The target is the PylC N-terminal domain-containing protein from Mucilaginibacter.

Target sequence: MKVLITGASSAAAYQLKSKIGAQQVILGDYTDLPGVMLQSGQMIKLPEPADPAYVHKILSLCMDRGITHVYTTQQTEFELLHQANQLFEEYGINILAATDEIR

Starting nanobody, numbered sequentially along the chain: QVQLVESGGGLVQAGGSLRLSCAASGFTVGDYFTAWYRQAPGKEREWVAAISSIRGTTKYADSVKGRFTISRDNAKNTVYLQMNSLKPEDTAVYYCYVLMSGEYWGQGTQVTVSA

Modelled complex:
């Protein structure tokens, strides 16, 4: 099990990372990240949701990194990826809303 | 304009091999997620193999692992499916698929495996 959590600088992302376990989590964000945050290799740059190729870039990233779960911290991310939910499920990838997992 | 043209299908005896080609035009094949799907008579279309954009990470359905290999040749703008150790259960129409801002499908090529 390997997990991508979006919105890497958000409180929701860090709360969920703590709950799941740091060794299983990669944090990602489409905003520019300071170089020191990238040093561990557990934080990555994501495609922007506004990118017309957003869905295919996320899918390829998941394949490349062995990701099985994507927790989105923004509604726009969830809506875009979930529209293709059947496709992600075919490749063994669950698309989830991070807010539903933090209560 | 985006086009995908499959070729290489045919009739083959069980244990044989075929290589399918998907010639792409209107885009650069290595820049996008591409896959092969198949549909047997009376069944739903099912995923067979996929190759990721740029890095070319491959993934296979359990039913074909170890027998089929997806690859691409960016110079020819073509995606391949090498099918070895074919079984009658592999009989289907095989479709090339690309995911860009939307989904694009080829028209399919028939593969028939006789016992």
């Amino acid at each position: 099990m390997k997990v991508l959590i979006t919105g890497a600088s958000s409180a929701a992302a860090y709360q969920l990372k703590s709950k799941i376990g740091a060794q299983q989590v990669i944090l990602g964000d489409y905003t520019d990240l300071p170089g020191v945050m990238l040093q561990s290799g557990q934080m990555i740059k994501l495609p922007e949701p506004a990118d017309p190729a957003y869905v295919h870039k996320i899918l390829s990233l998941c394949m490349d990194r062995g990701i099985t779960h994507v927790y989105t911290t923004q509604q726009t991310e969830f809506e875009l990826l979930h529209q293709a939910n059947q496709l992600f499920e075919e490749y063994g990838i669950n698309i989830l809303a991070a807010t539903d997992e933090i209560r | 304009q985006v086009q995908l043209v499959e070729s290489g299908g045919g009739l083959v005896q069980a244990g044989g091999s075929l290589r399918l080609s998907c010639a792409a035009s209107g885009f650069t094949v290595g820049d996008y997620f591409t896959a092969w799907y198949r549909q047997a008579p009376g069944k739903e279309r099912e995923w067979v193999a996929a190759i990721s954009s740029i890095r070319g990470t491959t993934k296979y359905a359990d039913s074909v692992k170890g027998r089929f290999t997806i690859s691409r040749d960016n110079a020819k703008n073509t995606v391949y499916l090498q099918m070895n150790s074919l079984k009658p259960e592999d009989t289907a129409v095989y479709y090339c698929y690309v995911l860009m801002s939307g989904e694009y499908w080829g028209q399919g090529t028939q593969v028939t495996v006789s016992a």

All structures here are computed, and every gain, loss or tie in binding is an estimate rather than a measurement.

For the variant with Y32L in CDR1 and I51F in CDR2, we'd expect binding to be far weaker than that of the starting design, our first running best. Before the replacements, binder Tyr32 rests against target His56, and binder Ile51 only grazes target Met63. The variant cannot be placed reliably on the target, and the two replacements share the result.

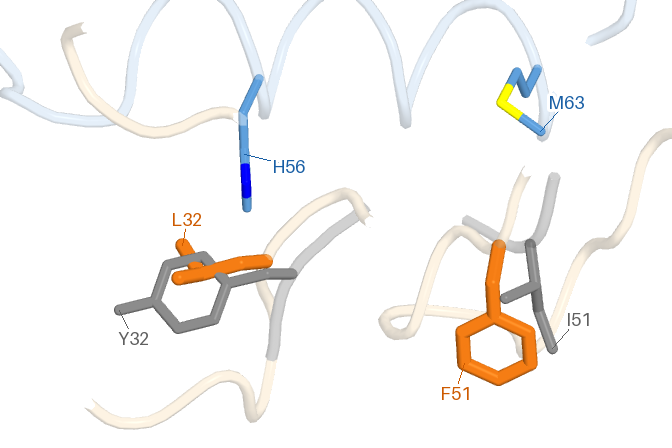
Y32L and I51F near target His56 and Met63, with old side chains in gray, new ones in orange and target residues in blue. These views use one predicted model apiece and draw its polar contacts as dashes; the description keeps to bonds found in a majority of the models.

The binder with F33H in CDR1 and R55G in CDR2 is predicted to underperform the running best by a wide margin. Binder Phe33 covers a hydrophobic patch of target Leu59, Met63 and Tyr91, which a polar histidine may suit poorly. Binder Arg55 lies against target Asp64 but also near the like charge of target Arg65, so glycine removes both a contact and a possible repulsion. No dependable complex emerges to separate these effects.

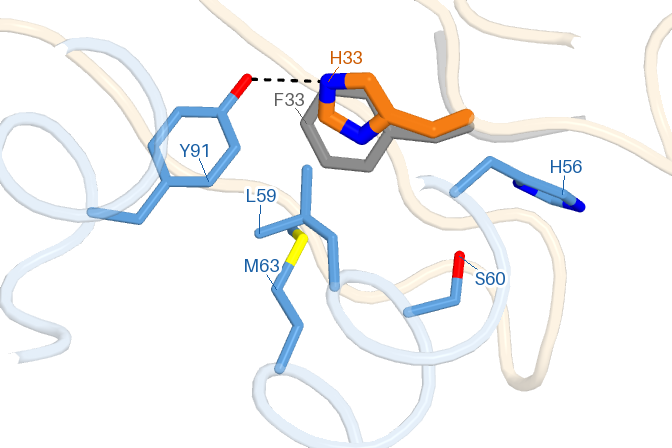
F33H with target His56, Leu59, Ser60, Met63 and Tyr91.

When F33Q is introduced into the running best, predicted binding to the target declines sharply. The binder's ring gives way to a flexible, polar amide, and the binding position becomes uncertain. This replacement comes alone, suggesting that the target's Leu59, Met63 and Tyr91 need a nonpolar partner.

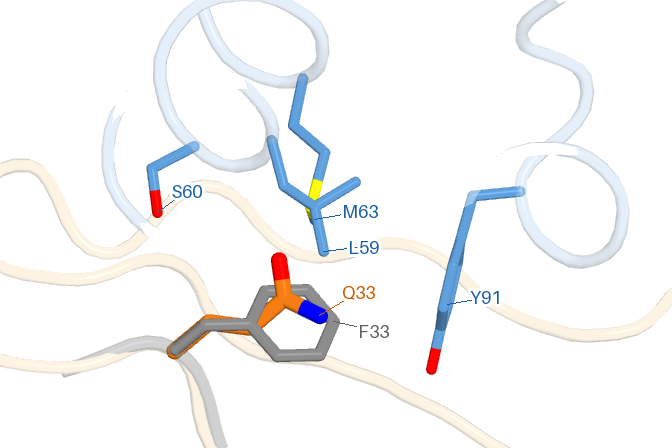
F33Q laid onto the earlier design's pose, with target Leu59, Ser60, Met63 and Tyr91.

For the T57P variant, we'd expect binding to be much weaker than the running best's. Binder Thr57, in CDR2, sits against target Met63 and Asp64 and hydrogen bonds to the aspartate. Proline has no hydrogen to donate and restricts the backbone, either of which could explain why no convincing complex forms.

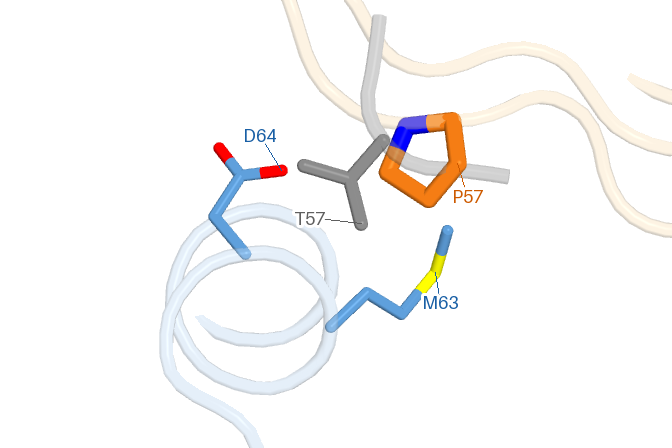
T57P with target Met63 and Asp64.

The binder with S101E is predicted to roughly match the running best. Binder Ser101, in CDR3, leans on Pro52 in a target loop, whereas glutamate only brushes it. That contact seems to matter little, and Ser101 stays.

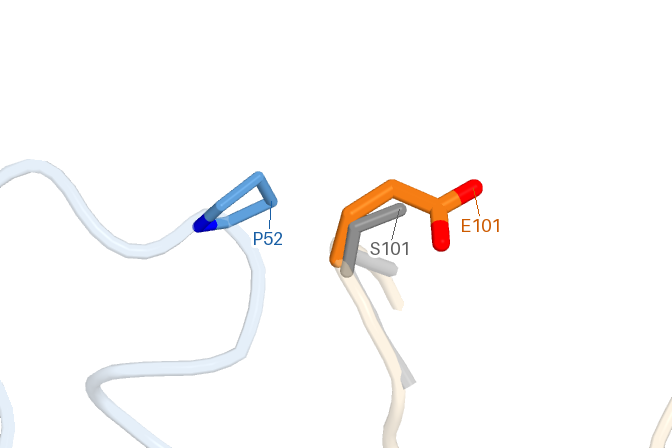
S101E with target Pro52.

When Y32F and A50P are introduced into the running best, predicted binding improves. Binder Phe32 keeps the tyrosine's contact with target His56. In CDR2, binder Ala50 meets only target Tyr91, while proline also reaches target Met63, so its compact ring plausibly fills out the hydrophobic patch. Neither replacement can be credited alone, and both go into the new running best.

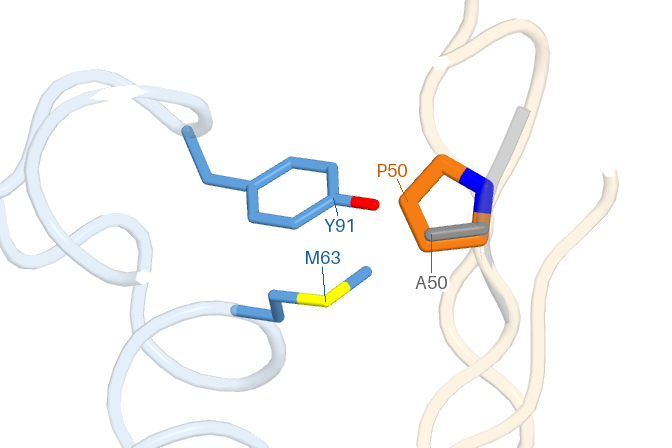
A50P with target Met63 and Tyr91.

For the I54M variant, we'd expect binding to be on par with the running best's. Neither isoleucine nor methionine holds a lasting target contact from this CDR2 position. Binder Trp47 loses its packing against target Glu90 at little apparent cost, and Ile54 is retained.

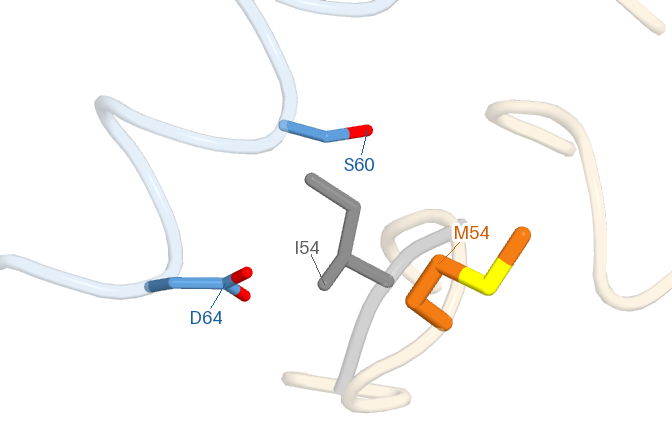
I54M with target Ser60 and Asp64.

The binder with F32G is predicted to outbind the running best. Glycine gives up most of the ring's contact with target His56, but the binder's Ser53 and the backbone of its Asp31 now hydrogen bond to that histidine, and binder Ile54 settles against target Lys57. Removing the ring may let the two loops sit closer to the target helix. Gly32 is carried forward.

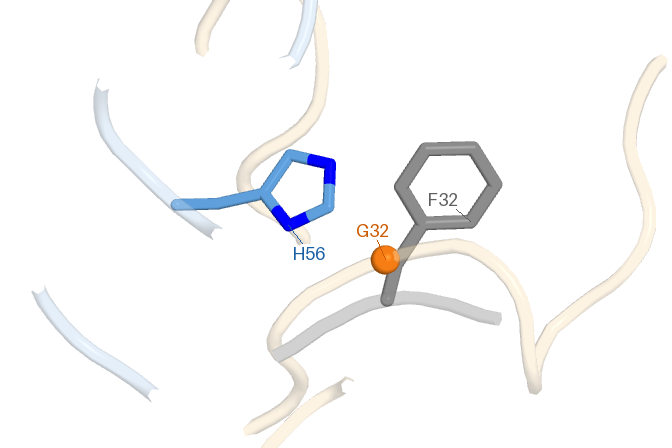
F32G with target His56.

When P50Y and S53H are introduced into the running best, predicted binding falls steeply. Binder Pro50 fits against target Met63 and Tyr91, while binder Ser53, also in CDR2, hydrogen bonds to target His56 and Ser60. Both new side chains are much bulkier, and the variant finds no trustworthy placement. Crowding is plausible at either site.

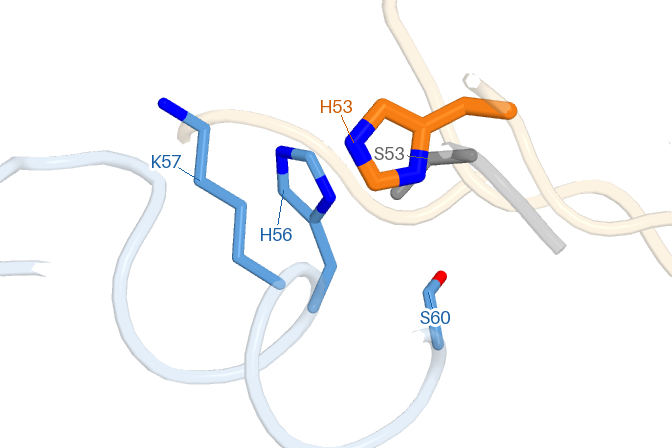
S53H laid onto the earlier design's pose, with target His56, Lys57 and Ser60.

For the A35Y variant, we'd expect binding to be far weaker than the running best's. Binder Ala35, at the end of CDR1, makes only glancing contact with target Tyr91. A light contact need not mean spare room: tyrosine probably overfills this space, and the complex is no longer well defined.

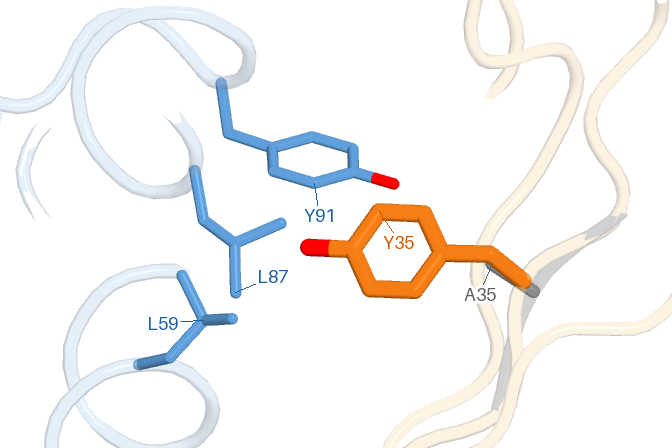
A35Y laid onto the earlier design's pose, with target Leu59, Leu87 and Tyr91.

The binder with P50G is predicted to fall well short of the running best. Glycine hardly reaches target Met63 and Tyr91, both of which the proline presses against. Hydrogen bonds from binder Tyr37 to target Tyr91 and from binder Trp47 to the target's Glu90 backbone disappear, as does binder Ile54's contact with target Lys57. The binder's Trp47 gains a hydrogen bond to target Tyr91, and its Thr57 and Lys59 pick up target Met63 and Tyr91 respectively. These gains apparently cannot make up for a hollow at the hydrophobic patch and a looser backbone.

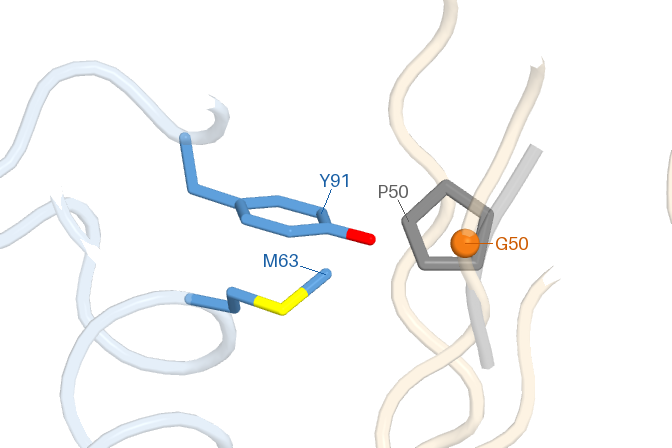
P50G with target Met63 and Tyr91.

When F33L is introduced into the running best, predicted binding drops heavily. Leucine still meets target Leu59 but loses the phenylalanine's contacts with target Met63 and Tyr91, and binder Ile54 comes away from target Lys57 and Leu61. Being nonpolar is apparently not enough here, since the patch also seems to need the ring's breadth.

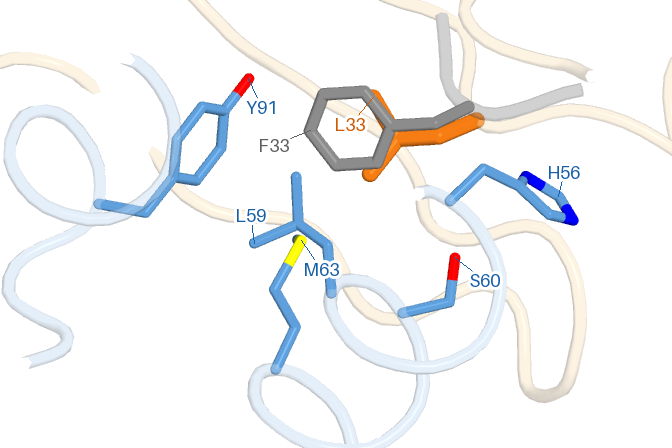
F33L with target His56, Leu59, Ser60, Met63 and Tyr91.

For the S53D variant, we'd expect binding to be weaker than the running best's. Aspartate keeps the serine's hydrogen bonds to target His56 and Ser60, so its own contacts do not explain the decline. Nearby, the binder's Asp31 backbone loses its bond to target His56 and binder Ile54 leaves target Lys57 and Ser60, although binder Thr57 gains target Met63. The larger, charged side chain may nudge the surrounding loops out of place.

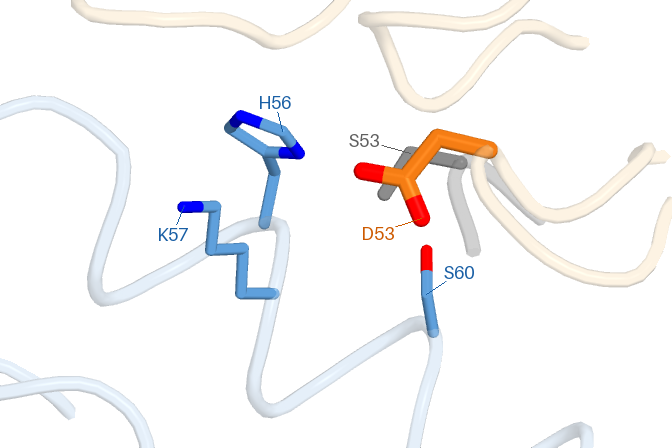
S53D with target His56, Lys57 and Ser60.

The binder with P50L and S52V is predicted to underperform the running best badly. Binder Ser52, in CDR2, nestles against target Ser60 and Met63 and hydrogen bonds to target Asp64, a bond valine's side chain cannot make. Leucine may also be too large for the place binder Pro50 occupies beside target Met63 and Tyr91. With no reliable complex, the cost cannot be divided between them.

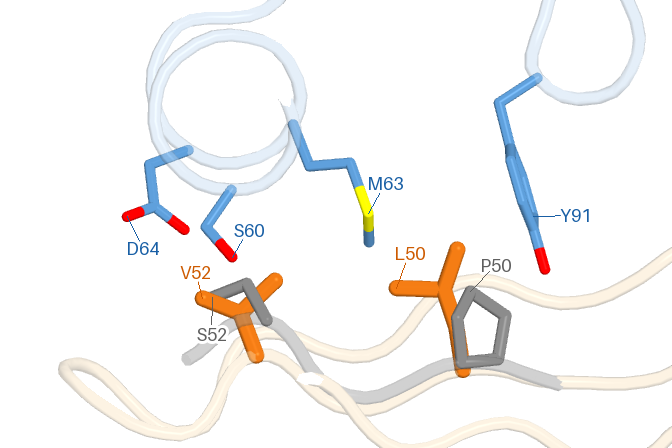
S52V and P50L laid onto the earlier design's pose, with target Ser60, Met63, Asp64 and Tyr91.

When F33V is introduced into the running best, predicted binding declines sharply. The variant has no settled position on the target. Valine is shorter still than leucine and presumably cannot span the target's Leu59, Met63 and Tyr91 as binder Phe33 does.

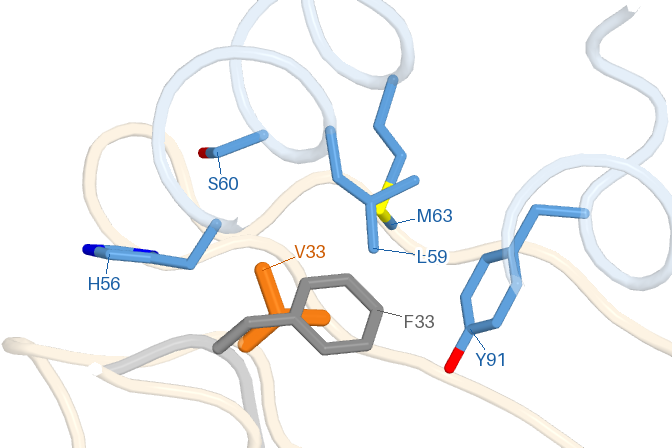
F33V with target His56, Leu59, Ser60, Met63 and Tyr91.

For the D31Y variant, we'd expect binding to be much weaker than the running best's. Binder Asp31, in CDR1, bonds to target His56 through its backbone, which tyrosine could in principle also do, yet no credible complex results. The contacts leave this unexplained, though a change in loop shape is possible.

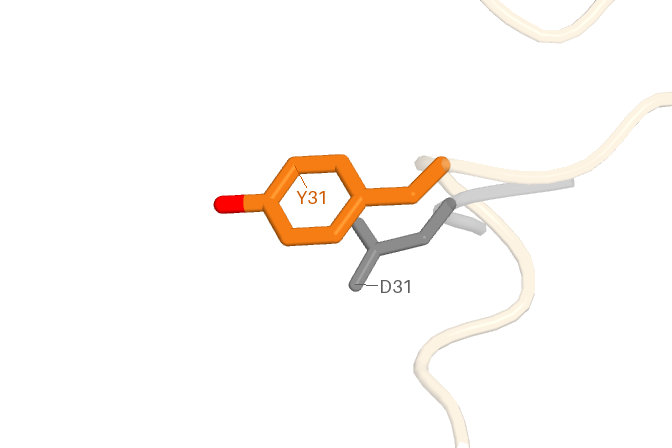
D31Y, with no target residue close enough to be drawn.

The binder with K59Y is predicted to trail the running best by a long way. Binder Lys59, on the CDR2 side, hydrogen bonds to the backbone of target Tyr91. A stiff, broad ring may fit poorly where the flexible lysine does, and the variant's placement becomes uncertain.

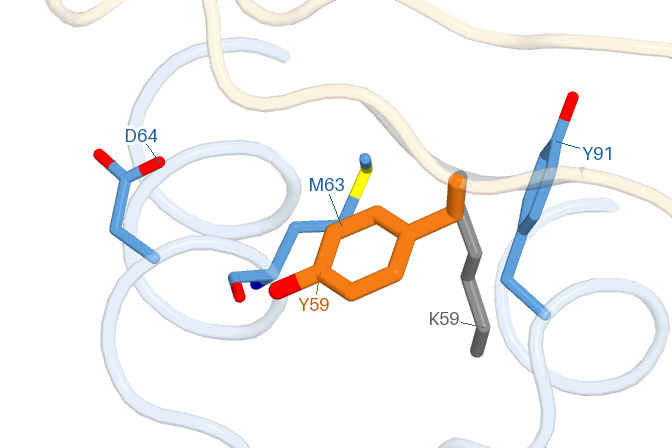
K59Y laid onto the earlier design's pose, with target Met63, Asp64 and Tyr91.

When I51V is introduced into the running best, predicted binding improves. Binder Ile51 has no persistent target contact at this stage, while valine lightly touches target Met63, and binder Lys59 now lies against that methionine too. The benefit is probably indirect, with the smaller side chain letting CDR2 settle differently. Val51 is kept.

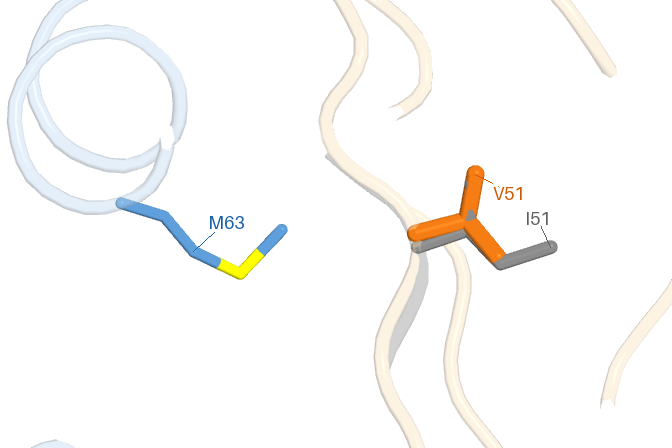
I51V with target Met63.

This variant is the overall best. It differs from the start by Y32G, A50P and I51V, is predicted to bind far better, and has a confidently modelled interface.

Final sequence: QVQLVESGGGLVQAGGSLRLSCAASGFTVGDGFTAWYRQAPGKEREWVAPVSSIRGTTKYADSVKGRFTISRDNAKNTVYLQMNSLKPEDTAVYYCYVLMSGEYWGQGTQVTVSA

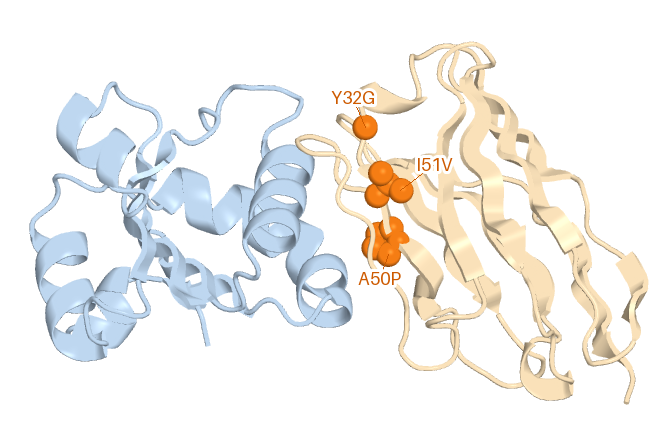
The whole final complex, with the target in pale blue, the binder in pale orange and the side chains that differ from the start as orange spheres.

The predictions favor a binder that closely covers the hydrophobic patch of target Leu59, Met63 and Tyr91 on this mostly helical site. Binder position 33 needs the broad, nonpolar ring of phenylalanine, and position 50 does best with compact proline. The binder's framework residues Tyr37 and Trp47, neither of them varied, hold target Glu90 and Tyr91, while its Lys59 adds contact with target Met63.

Beside the patch, the predictions favor small hydroxyl side chains: binder Ser53 bonds to target His56 and Ser60, and binder Ser52 and Thr57 bond to target Asp64. Binder Ile54 lies along target Lys57, Ser60 and Leu61, and binder Leu99 meets target His56. Binder Arg55 contacts target Asp64 but remains near target Arg65, and its replacement is never tested alone. Less bulk is favored at binder positions 32 and 51, with glycine and valine respectively, and position 101 tolerates glutamate.

The predictions argue against smaller or polar residues at binder position 33, glycine at 50, aspartate at 53, proline at 57, and tyrosine at 31, 35 or 59. Larger side chains at 50 and 51, valine at 52 and histidine at 53 also look unfavorable, though that evidence comes only from paired replacements.